The target was a DUF2853 domain-containing protein from a Verrucomicrobiales bacterium, possibly a single domain of the full protein.

Target sequence: MSRLDDLMEQYISDLTEMGEPVDKKFLFAVVKACGPAIYRKDSSLVASSDPEELGRVKNNFLIGKLGLKDTEKVDAGLAEVAQKYSKPNKHRVVFYYLLARKFKKRAALMR

Starting nanobody, numbered sequentially along the chain: EVQLQASGGGLVQAGGSLRLSCAASGRTDDILRVAWFRQAPGKEREFVTAILWFVDVPSYTDSVKGRFTISRDNAKNTVYLEMNSLKPEDTAVYYCATKAHVYDSSLGRRVFYDYWGQGTQVTVSS

Predicted structure:
Amino acid sequence: MSRLDDLMEQYISDLTEMGEPVDKKFLFAVVKACGPAIYRKDSSLVASSDPEELGRVKNNFLIGKLGLKDTEKVDAGLAEVAQKYSKPNKHRVVFYYLLARKFKKRAALMR
Amino acid sequence: EVQLQASGGGLVQAGGSLRLSCAASGRTDDILRVAWFRQAPGKEREFVTAILWFVDVPSYTDSVKGRFTISRDNAKNTVYLEMNSLKPEDTAVYYCATKAHVYDSSLGRRVFYDYWGQGTQVTVSS
């Protein structure tokens, strides 16, 4: 069985537990955006209580990839997703999926 | 709730080719992936290849890379396995299987289930 298949199941399980819609094509677009980092223990998870890590998510993903501006709305949305995704091990793919949905950036990742 | 029909097996000489088909019916929107497994006499069933249903992302076990190709035709709800450069070691019963994320009314939520088709025999003579 491929490692991607196992990860996809874990991502879907987390979203389902949170009562979130599971858009499989969009979820896979987020997988592609994260790249091979999803397979490494040190980079596959997000330490959402760490301000430096949240700053990197904001700058590299929200601003850099999704084209968002550095605003109070972005900061608030980042904090909301960090609170909503309350599991001790937070998959980067799921965290990014929730952010991209919150800021309505599905099309930006699907091109 | 997902039904799978595997077909296309047969007898071929070493170096030959076969194409297997796995046709899915029922709740095909619930399918996450389709996989091929094989079981040779006296051996355990082993993974061969898989493809994610909603995108065309394949994976292969090392012994078949470069020789086997998995693909899908969404219009026909069918997954194909093109087997080239066949070896006697590829002789086995081939099974297609799916993992689907299905609503379970007794649990009140979606959960993963595995579904298996009947096997198709592939025999590669030397």
């Amino acid at each position: 069985m491929s490692r991607l298949d196992d990860l996809m199941e874990q991502y879907i399980s987390d979203l389902t537990e949170m009562g979130e819609p599971v858009d499989k094509k969009f979820l896979f677009a987020v997988v592609k955006a994260c790249g091979p980092a999803i397979y490494r223990k040190d980079s596959s998870l997000v330490a959402s209580s760490d301000p430096e890590e949240l700053g990197r998510v904001k700058n590299n993903f929200l601003i850099g990839k999704l084209g968002l501006k550095d605003t109070e709305k972005v900061d608030a949305g980042l904090a909301e997703v960090a609170q909503k995704y309350s599991k001790p091990n937070k998959h980067r793919v799921v965290f990014y999926y929730l952010l991209a949905r919150k800021f309505k950036k599905r099309a930006a990742l699907m091109r | 709730e997902v039904q799978l029909q595997a077909s296309g097996g047969g007898l071929v000489q070493a170096g030959g080719s076969l194409r297997l088909s796995c046709a899915a019916s029922g709740r095909t929107d619930d399918i996450l992936r389709v996989a091929w497994f094989r079981q040779a006499p006296g051996k355990e069933r082993e993974f061969v290849t898989a493809i994610l249903w909603f995108v065309d992302v394949p994976s292969y076990t090392d012994s078949v890379k470069g020789r086997f190709t998995i693909s899908r035709d969404n219009a026909k709800n069918t997954v194909y396995l093109e087997m080239n450069s066949l070896k006697p070691e590829d002789t086995a019963v081939y099974y297609c299987a799916t993992k689907a994320h299905v609503y379970d009314s007794s649990l009140g939520r979606r959960v993963f289930y595995d579904y298996w088709g009947q096997g198709t025999q592939v025999t590669v003579s030397s």

All structures and binding effects described here were computed, and none was measured.

The first candidate combined Leu32Tyr in CDR1 with Ser59Thr in CDR2, and the predicted complex seemed far more loosely bound. In the starting nanobody, Leu32 rested against target Ile12, while Ser59 only grazed target Ser2. The candidate could not be placed reliably on the target, so its own contacts were unknown. A bulky tyrosine may have fitted poorly where leucine had been, but the two edits could not be separated.

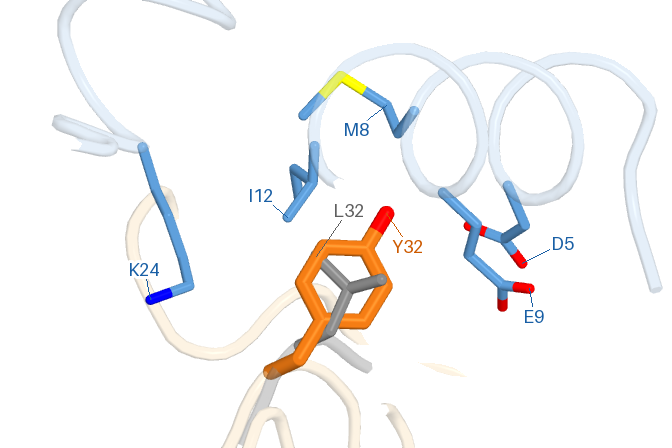
Leu32Tyr beside target Asp5, Met8, Glu9, Ile12 and Lys24, with the old side chain in gray, the new one in orange and target residues in blue. Each close-up shows one of several predicted models, with close polar atoms joined by dashes; the text follows the consensus of the predictions, so the two can differ.

A variant carrying Asp29Tyr in CDR1 and Phe54Trp in CDR2 was built from the same parent sequence. It was predicted to be much the weaker binder. Asp29 had formed a hydrogen bond through its backbone to target Lys24, and Phe54 had lain against target Met8, Lys24 and Lys25. Both edits put larger side chains near Lys24, and no dependable binding geometry emerged. This candidate alone did not show which edit was responsible.

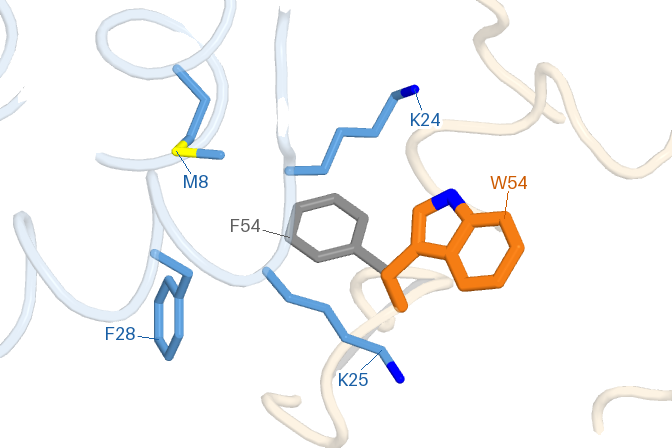
Phe54Trp with target Met8, Lys24, Lys25 and Phe28.

On its own, Phe54Trp rendered the modelled binder far less sticky toward the target. Again the position of the nanobody was uncertain, so this edit was sufficient for a large loss. A phenyl ring suits the nonpolar surface offered by a methionine and the hydrocarbon stems of lysines. The larger indole of tryptophan was presumably harder to fit among target Met8, Lys24 and Lys25.

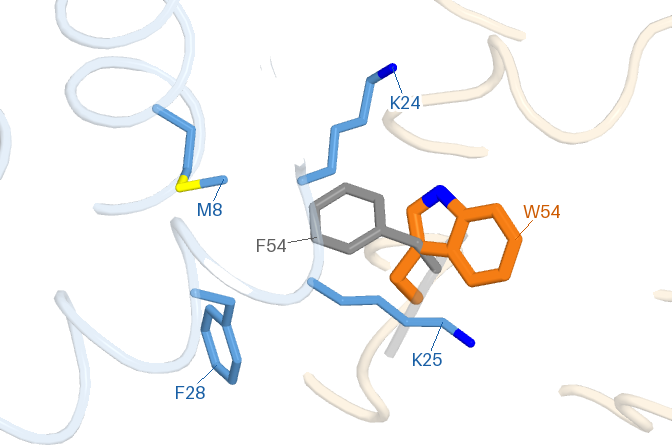
Phe54Trp as a single edit, near target Met8, Lys24, Lys25 and Phe28.

For Asp29Leu, predicted affinity went sharply down. No credible arrangement of the complex was found. Leucine could in principle have kept the backbone hydrogen bond to target Lys24, so that contact did not explain the result. The aspartate may have helped to shape CDR1, or its negative charge may have complemented target Lys24 and Lys25 from a distance.

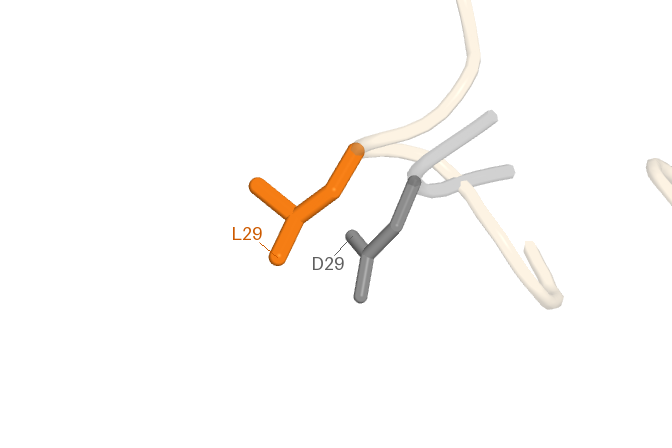
Asp29Leu, with no target residue near enough to be drawn.

With Phe112Ser in CDR3, the modelled complex appeared much less tightly bound. Phe112 had covered target Glu9 and Ile12, which lie about one helical turn apart. A small, polar serine offers little to replace an aromatic ring on such a surface, and the loss of that packing probably explained why the candidate had no well-defined binding mode.

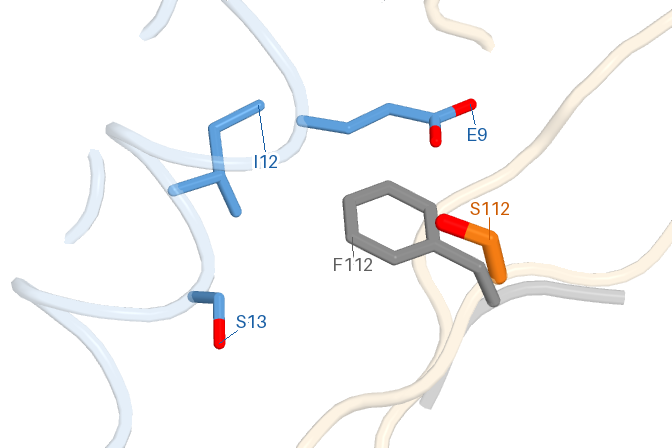
Phe112Ser with target Glu9, Ile12 and Ser13.

The next candidate introduced Arg33Asn into CDR1 and was predicted to be by far the stronger binder. Arg33 had packed against target Met1 and Asp5 and formed salt bridges with Asp5 and Glu9. Asn33 gave up the salt bridges, instead sitting against Asp5 and hydrogen bonding to it. Its neighbors also shifted: binder Leu32 moved from target Ile12 to Met8 and Glu9, and binder Leu52 gained contact with Asp5. Although arginine matched the charge of this acidic patch, the shorter amide apparently let the surrounding residues settle more favorably on the helix. This candidate became the parent sequence.

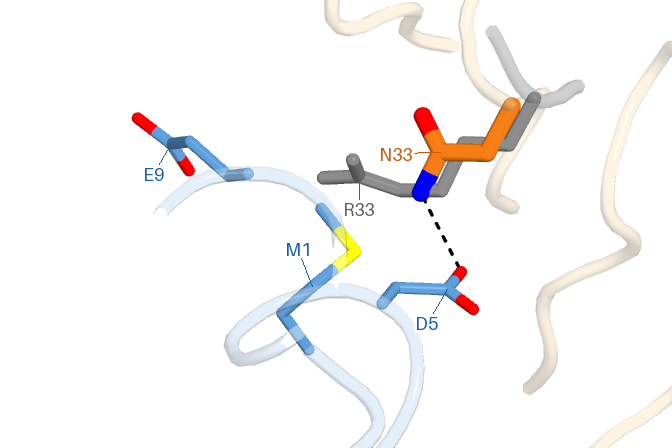
Arg33Asn with target Met1, Asp5 and Glu9.

Together, the reversion Asn33Arg and the CDR3 edit His101Leu made the binder less sticky in the prediction. The restored arginine packed against target Met1 and Asp5 and formed a salt bridge with Asp5, though not with Glu9. Leu101 touched target Ile12 and Thr16, as the histidine had. Elsewhere, binder Phe54 reached target Phe28, Arg109 reached target Glu17, and the backbone of Arg110 hydrogen bonded to target Thr16. However, binder Leu32 lost target Met8 and Leu52 lost target Phe28. The decline was consistent with the earlier preference for asparagine at position 33, although the pairing left the effect of Leu101 unresolved.

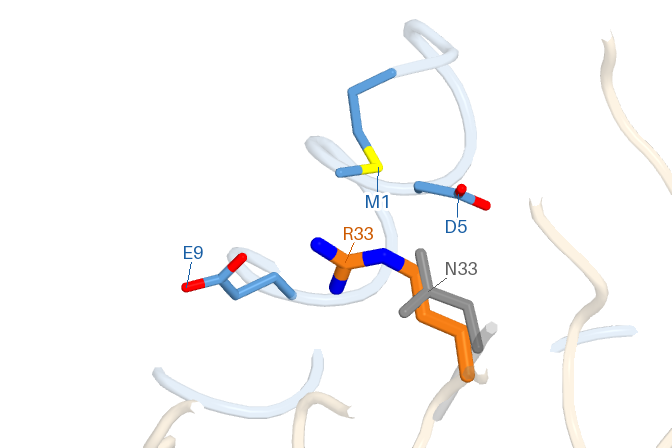
Asn33Arg with target Met1, Asp5 and Glu9.

When Phe54Trp was applied to the parent sequence containing Asn33, computed affinity went down. The loss was smaller than on the starting nanobody, and this time the contacts could be examined. Trp54 met the same target residues as phenylalanine, namely Met8, Lys24 and Lys25, while binder Leu32 came away from Met8 and Leu52 from Phe28. The larger ring thus found no new partner and seemed to disturb the packing around it.

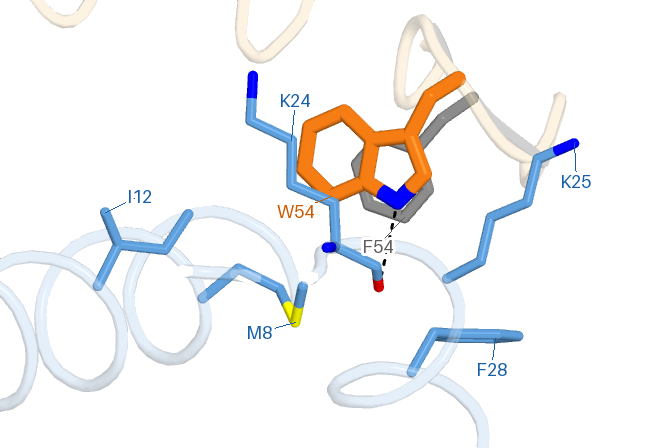
Phe54Trp with target Met8, Ile12, Lys24, Lys25 and Phe28.

With Ala50Leu in CDR2, the complex was expected to be more loosely bound. Ala50 had made only marginal contact with target Asp5, whereas leucine pressed against it. In the binder framework, Phe47 shifted from target Met1 to Arg3. The added contact set a nonpolar group against the carboxylate that Asn33 used for hydrogen bonding, which may have been unfavorable, as may the displacement of Phe47.

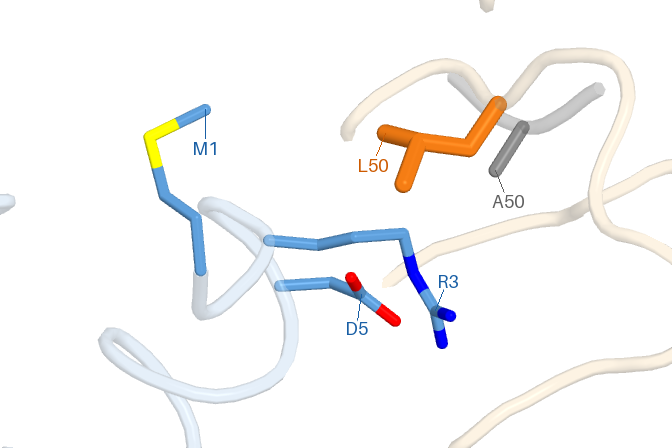
Ala50Leu with target Met1, Arg3 and Asp5.

The Lys99Ile variant, edited in CDR3, was also built from the Asn33 parent sequence. It was a far weaker binder in the prediction. Lys99 had lain against target Met1 and Glu9 and formed a salt bridge with Glu9. Isoleucine is shorter, branched and uncharged, and the variant had no trustworthy placement on the target. With Arg33 already gone, Glu9 was probably left without a positively charged partner.

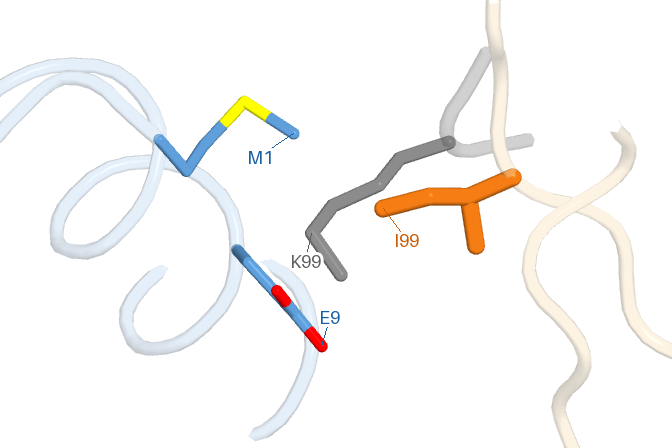
Lys99Ile laid onto the pose of the parent sequence, with target Met1 and Glu9.

Introduced alone, His101Leu rendered the modelled binder stickier toward the target. Leucine retained the histidine's contacts with target Ile12 and Thr16, and its nonpolar side chain plausibly suited the isoleucine and the threonine methyl group better. Further along CDR3, Arg109 gained contact with target Glu17, and the Arg110 backbone formed a hydrogen bond to target Thr16. Binder Leu32 lost target Met8 and Phe54 lost target Lys25, but the balance was favorable. This result pointed to the restored Arg33 as the liability in the earlier pairing. The candidate, carrying Asn33 and Leu101, became the parent sequence.

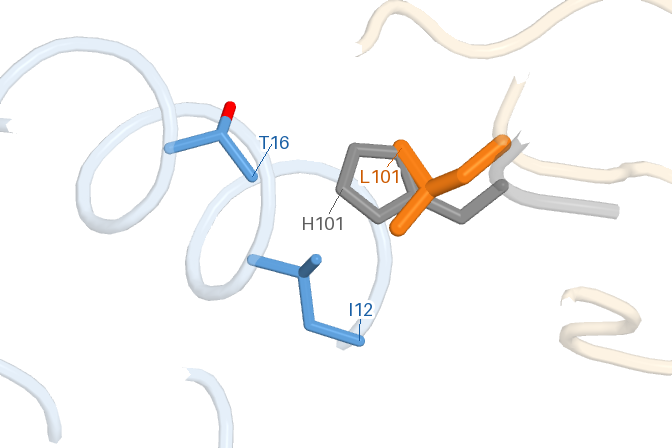
His101Leu with target Ile12 and Thr16.

For the CDR2 pair Ala50Lys and Val55Leu, predicted affinity fell steeply. In the parent sequence, Ala50 lay at the fringe of target Asp5 and Val55 rested on target Phe28. Lysine might have paired with the aspartate, and leucine would have preserved a nonpolar partner for the ring, yet no reliable complex was obtained. Limited room at position 50 would fit both this result and that of Ala50Leu, but a contribution from Val55Leu could not be excluded.

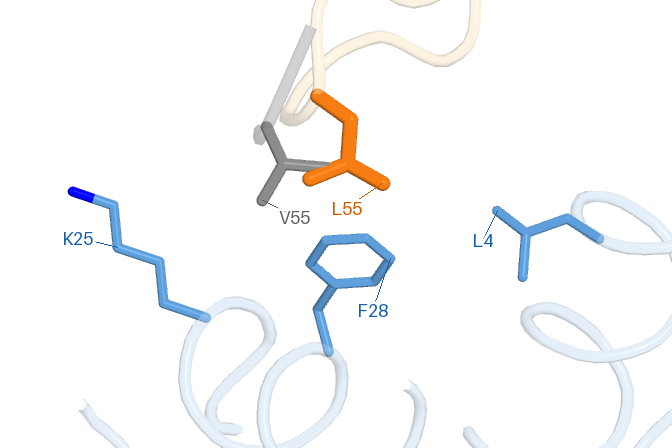
Val55Leu with target Leu4, Lys25 and Phe28.

With Phe112Ala, the computed complex seemed far more loosely bound. The ring that had covered target Glu9 and Ile12 was cut back to a methyl group, and the binding geometry became uncertain. Because nonpolar alanine and polar serine both caused large losses, albeit in different parent sequences, the size of the phenylalanine appeared to be what mattered.

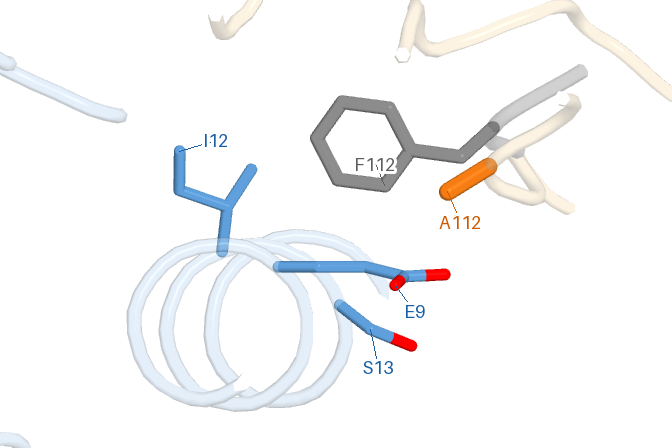
Phe112Ala with target Glu9, Ile12 and Ser13.

A further variant of the parent sequence paired Leu32Tyr in CDR1 with Leu52Arg in CDR2. It was predicted to bind much more weakly. Leu32 had contacted target Glu9, and Leu52 had nestled against target Leu4, Asp5 and Met8. The new side chains could not be located with confidence. Arginine would have brought a charge near Asp5, but also into otherwise nonpolar surroundings. Both candidates containing Tyr32 fared poorly, although each carried a second edit that could have been responsible.

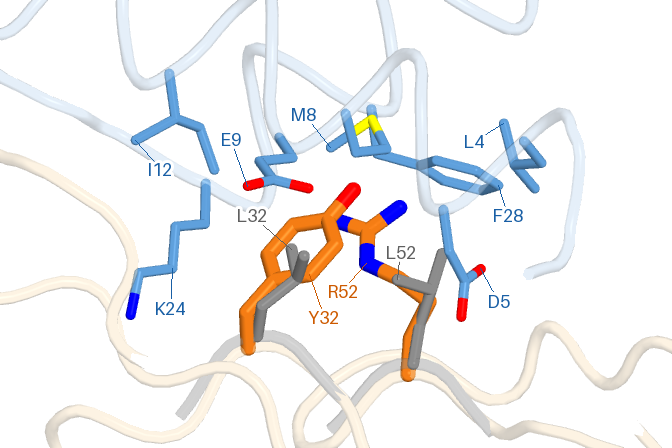
Leu52Arg and Leu32Tyr laid onto the pose of the parent sequence, with target Leu4, Asp5, Met8, Glu9, Ile12, Lys24 and Phe28.

In the model, Arg110Tyr in CDR3 left the binder far less sticky toward the target. Arg110 had contributed a hydrogen bond from its backbone to target Thr16, and the variant gave no convincing complex. A backbone contact does not itself require arginine, so the cause was unclear. Tyrosine may have altered the loop conformation, or the positive charge may have been useful near the acidic target residues Glu17 and Glu20.

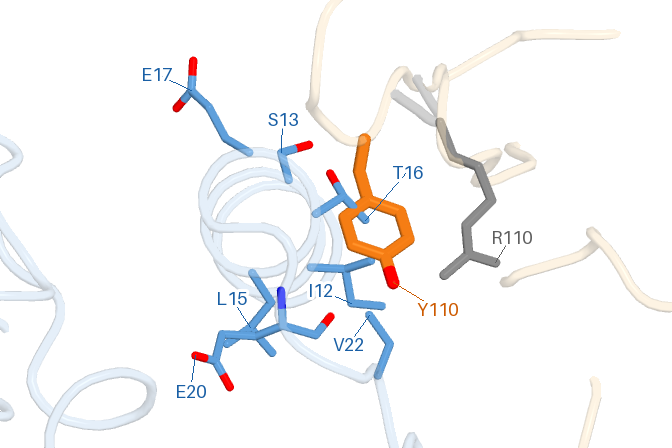
Arg110Tyr laid onto the pose of the parent sequence, with target Ile12, Ser13, Leu15, Thr16, Glu17, Glu20 and Val22.

For Val55Trp in CDR2 combined with Asp114Tyr in CDR3, predicted affinity went up. Val55 had touched only target Phe28. Trp55 kept that contact, extended to target Met8 and Lys24, and hydrogen bonded to the Lys24 backbone. Asp114 had made no consistent contact with the target, and Tyr114 merely brushed Met1. Nearby, binder Leu32 regained target Met8 and Phe54 regained target Lys25, while Phe54 left Met8 and Val57 left Phe28. The contacts suggested that the indole, with its broad face and hydrogen-bond donor, supplied much of the gain, but neither edit was tested alone. Both were retained.

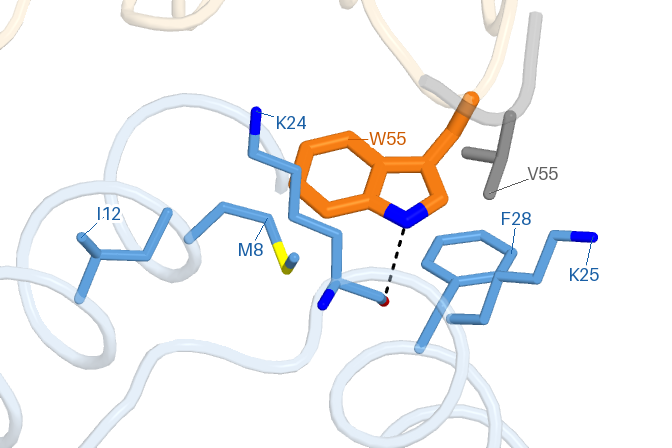
Val55Trp with target Met8, Ile12, Lys24, Lys25 and Phe28.

This last candidate was the best overall. It differed from the starting nanobody by Arg33Asn, Val55Trp, His101Leu and Asp114Tyr, had a confidently modelled interface, and was predicted to bind far more strongly.

Final sequence: EVQLQASGGGLVQAGGSLRLSCAASGRTDDILNVAWFRQAPGKEREFVTAILWFWDVPSYTDSVKGRFTISRDNAKNTVYLEMNSLKPEDTAVYYCATKALVYDSSLGRRVFYYYWGQGTQVTVSS

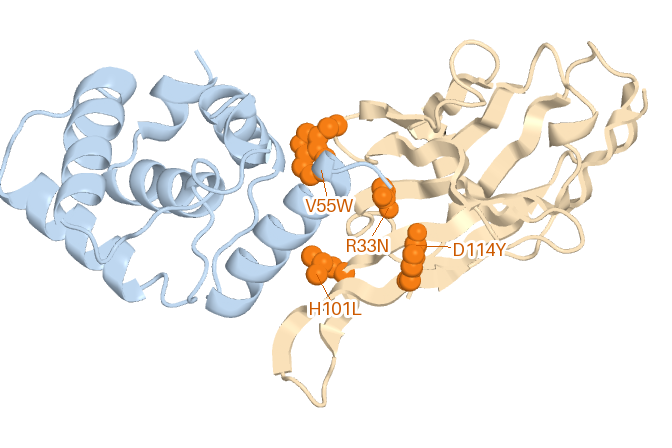
The whole final complex, with the target in pale blue, the binder in pale orange and the side chains that differ from the start as orange spheres.

Overall, the predictions favored a binder that covered the helical target surface formed by Leu4, Asp5, Met8, Glu9 and Ile12, together with Lys24, Lys25 and Phe28. The acidic residues called for different partners: a short, neutral hydrogen-bond donor, binder Asn33, for Asp5, and a positive charge, binder Lys99, for Glu9. Nonpolar packing came from binder Phe112 on Glu9 and Ile12, Leu32 on Met8 and Glu9, Leu52 on Leu4 and Asp5, and Phe47 on Met1. Leucine was preferred to histidine at binder position 101, although its contacts were not among the confident ones in the final complex. Around target Lys24, the favored arrangement was Asp29, Phe54 and Trp55, the last supported only in combination with Tyr114.

The predictions argued against restoring arginine at binder position 33, enlarging Ala50 or Phe54, shrinking Phe112, and replacing the charged Asp29, Lys99 or Arg110 with the uncharged residues tried. Tyrosine at position 32 and arginine at position 52 were disfavored only as parts of paired edits. Extra bulk was associated with better predicted binding where it reached additional target surface and made a hydrogen bond, as at position 55, whereas the same tryptophan at position 54 reached nothing new and was disfavored.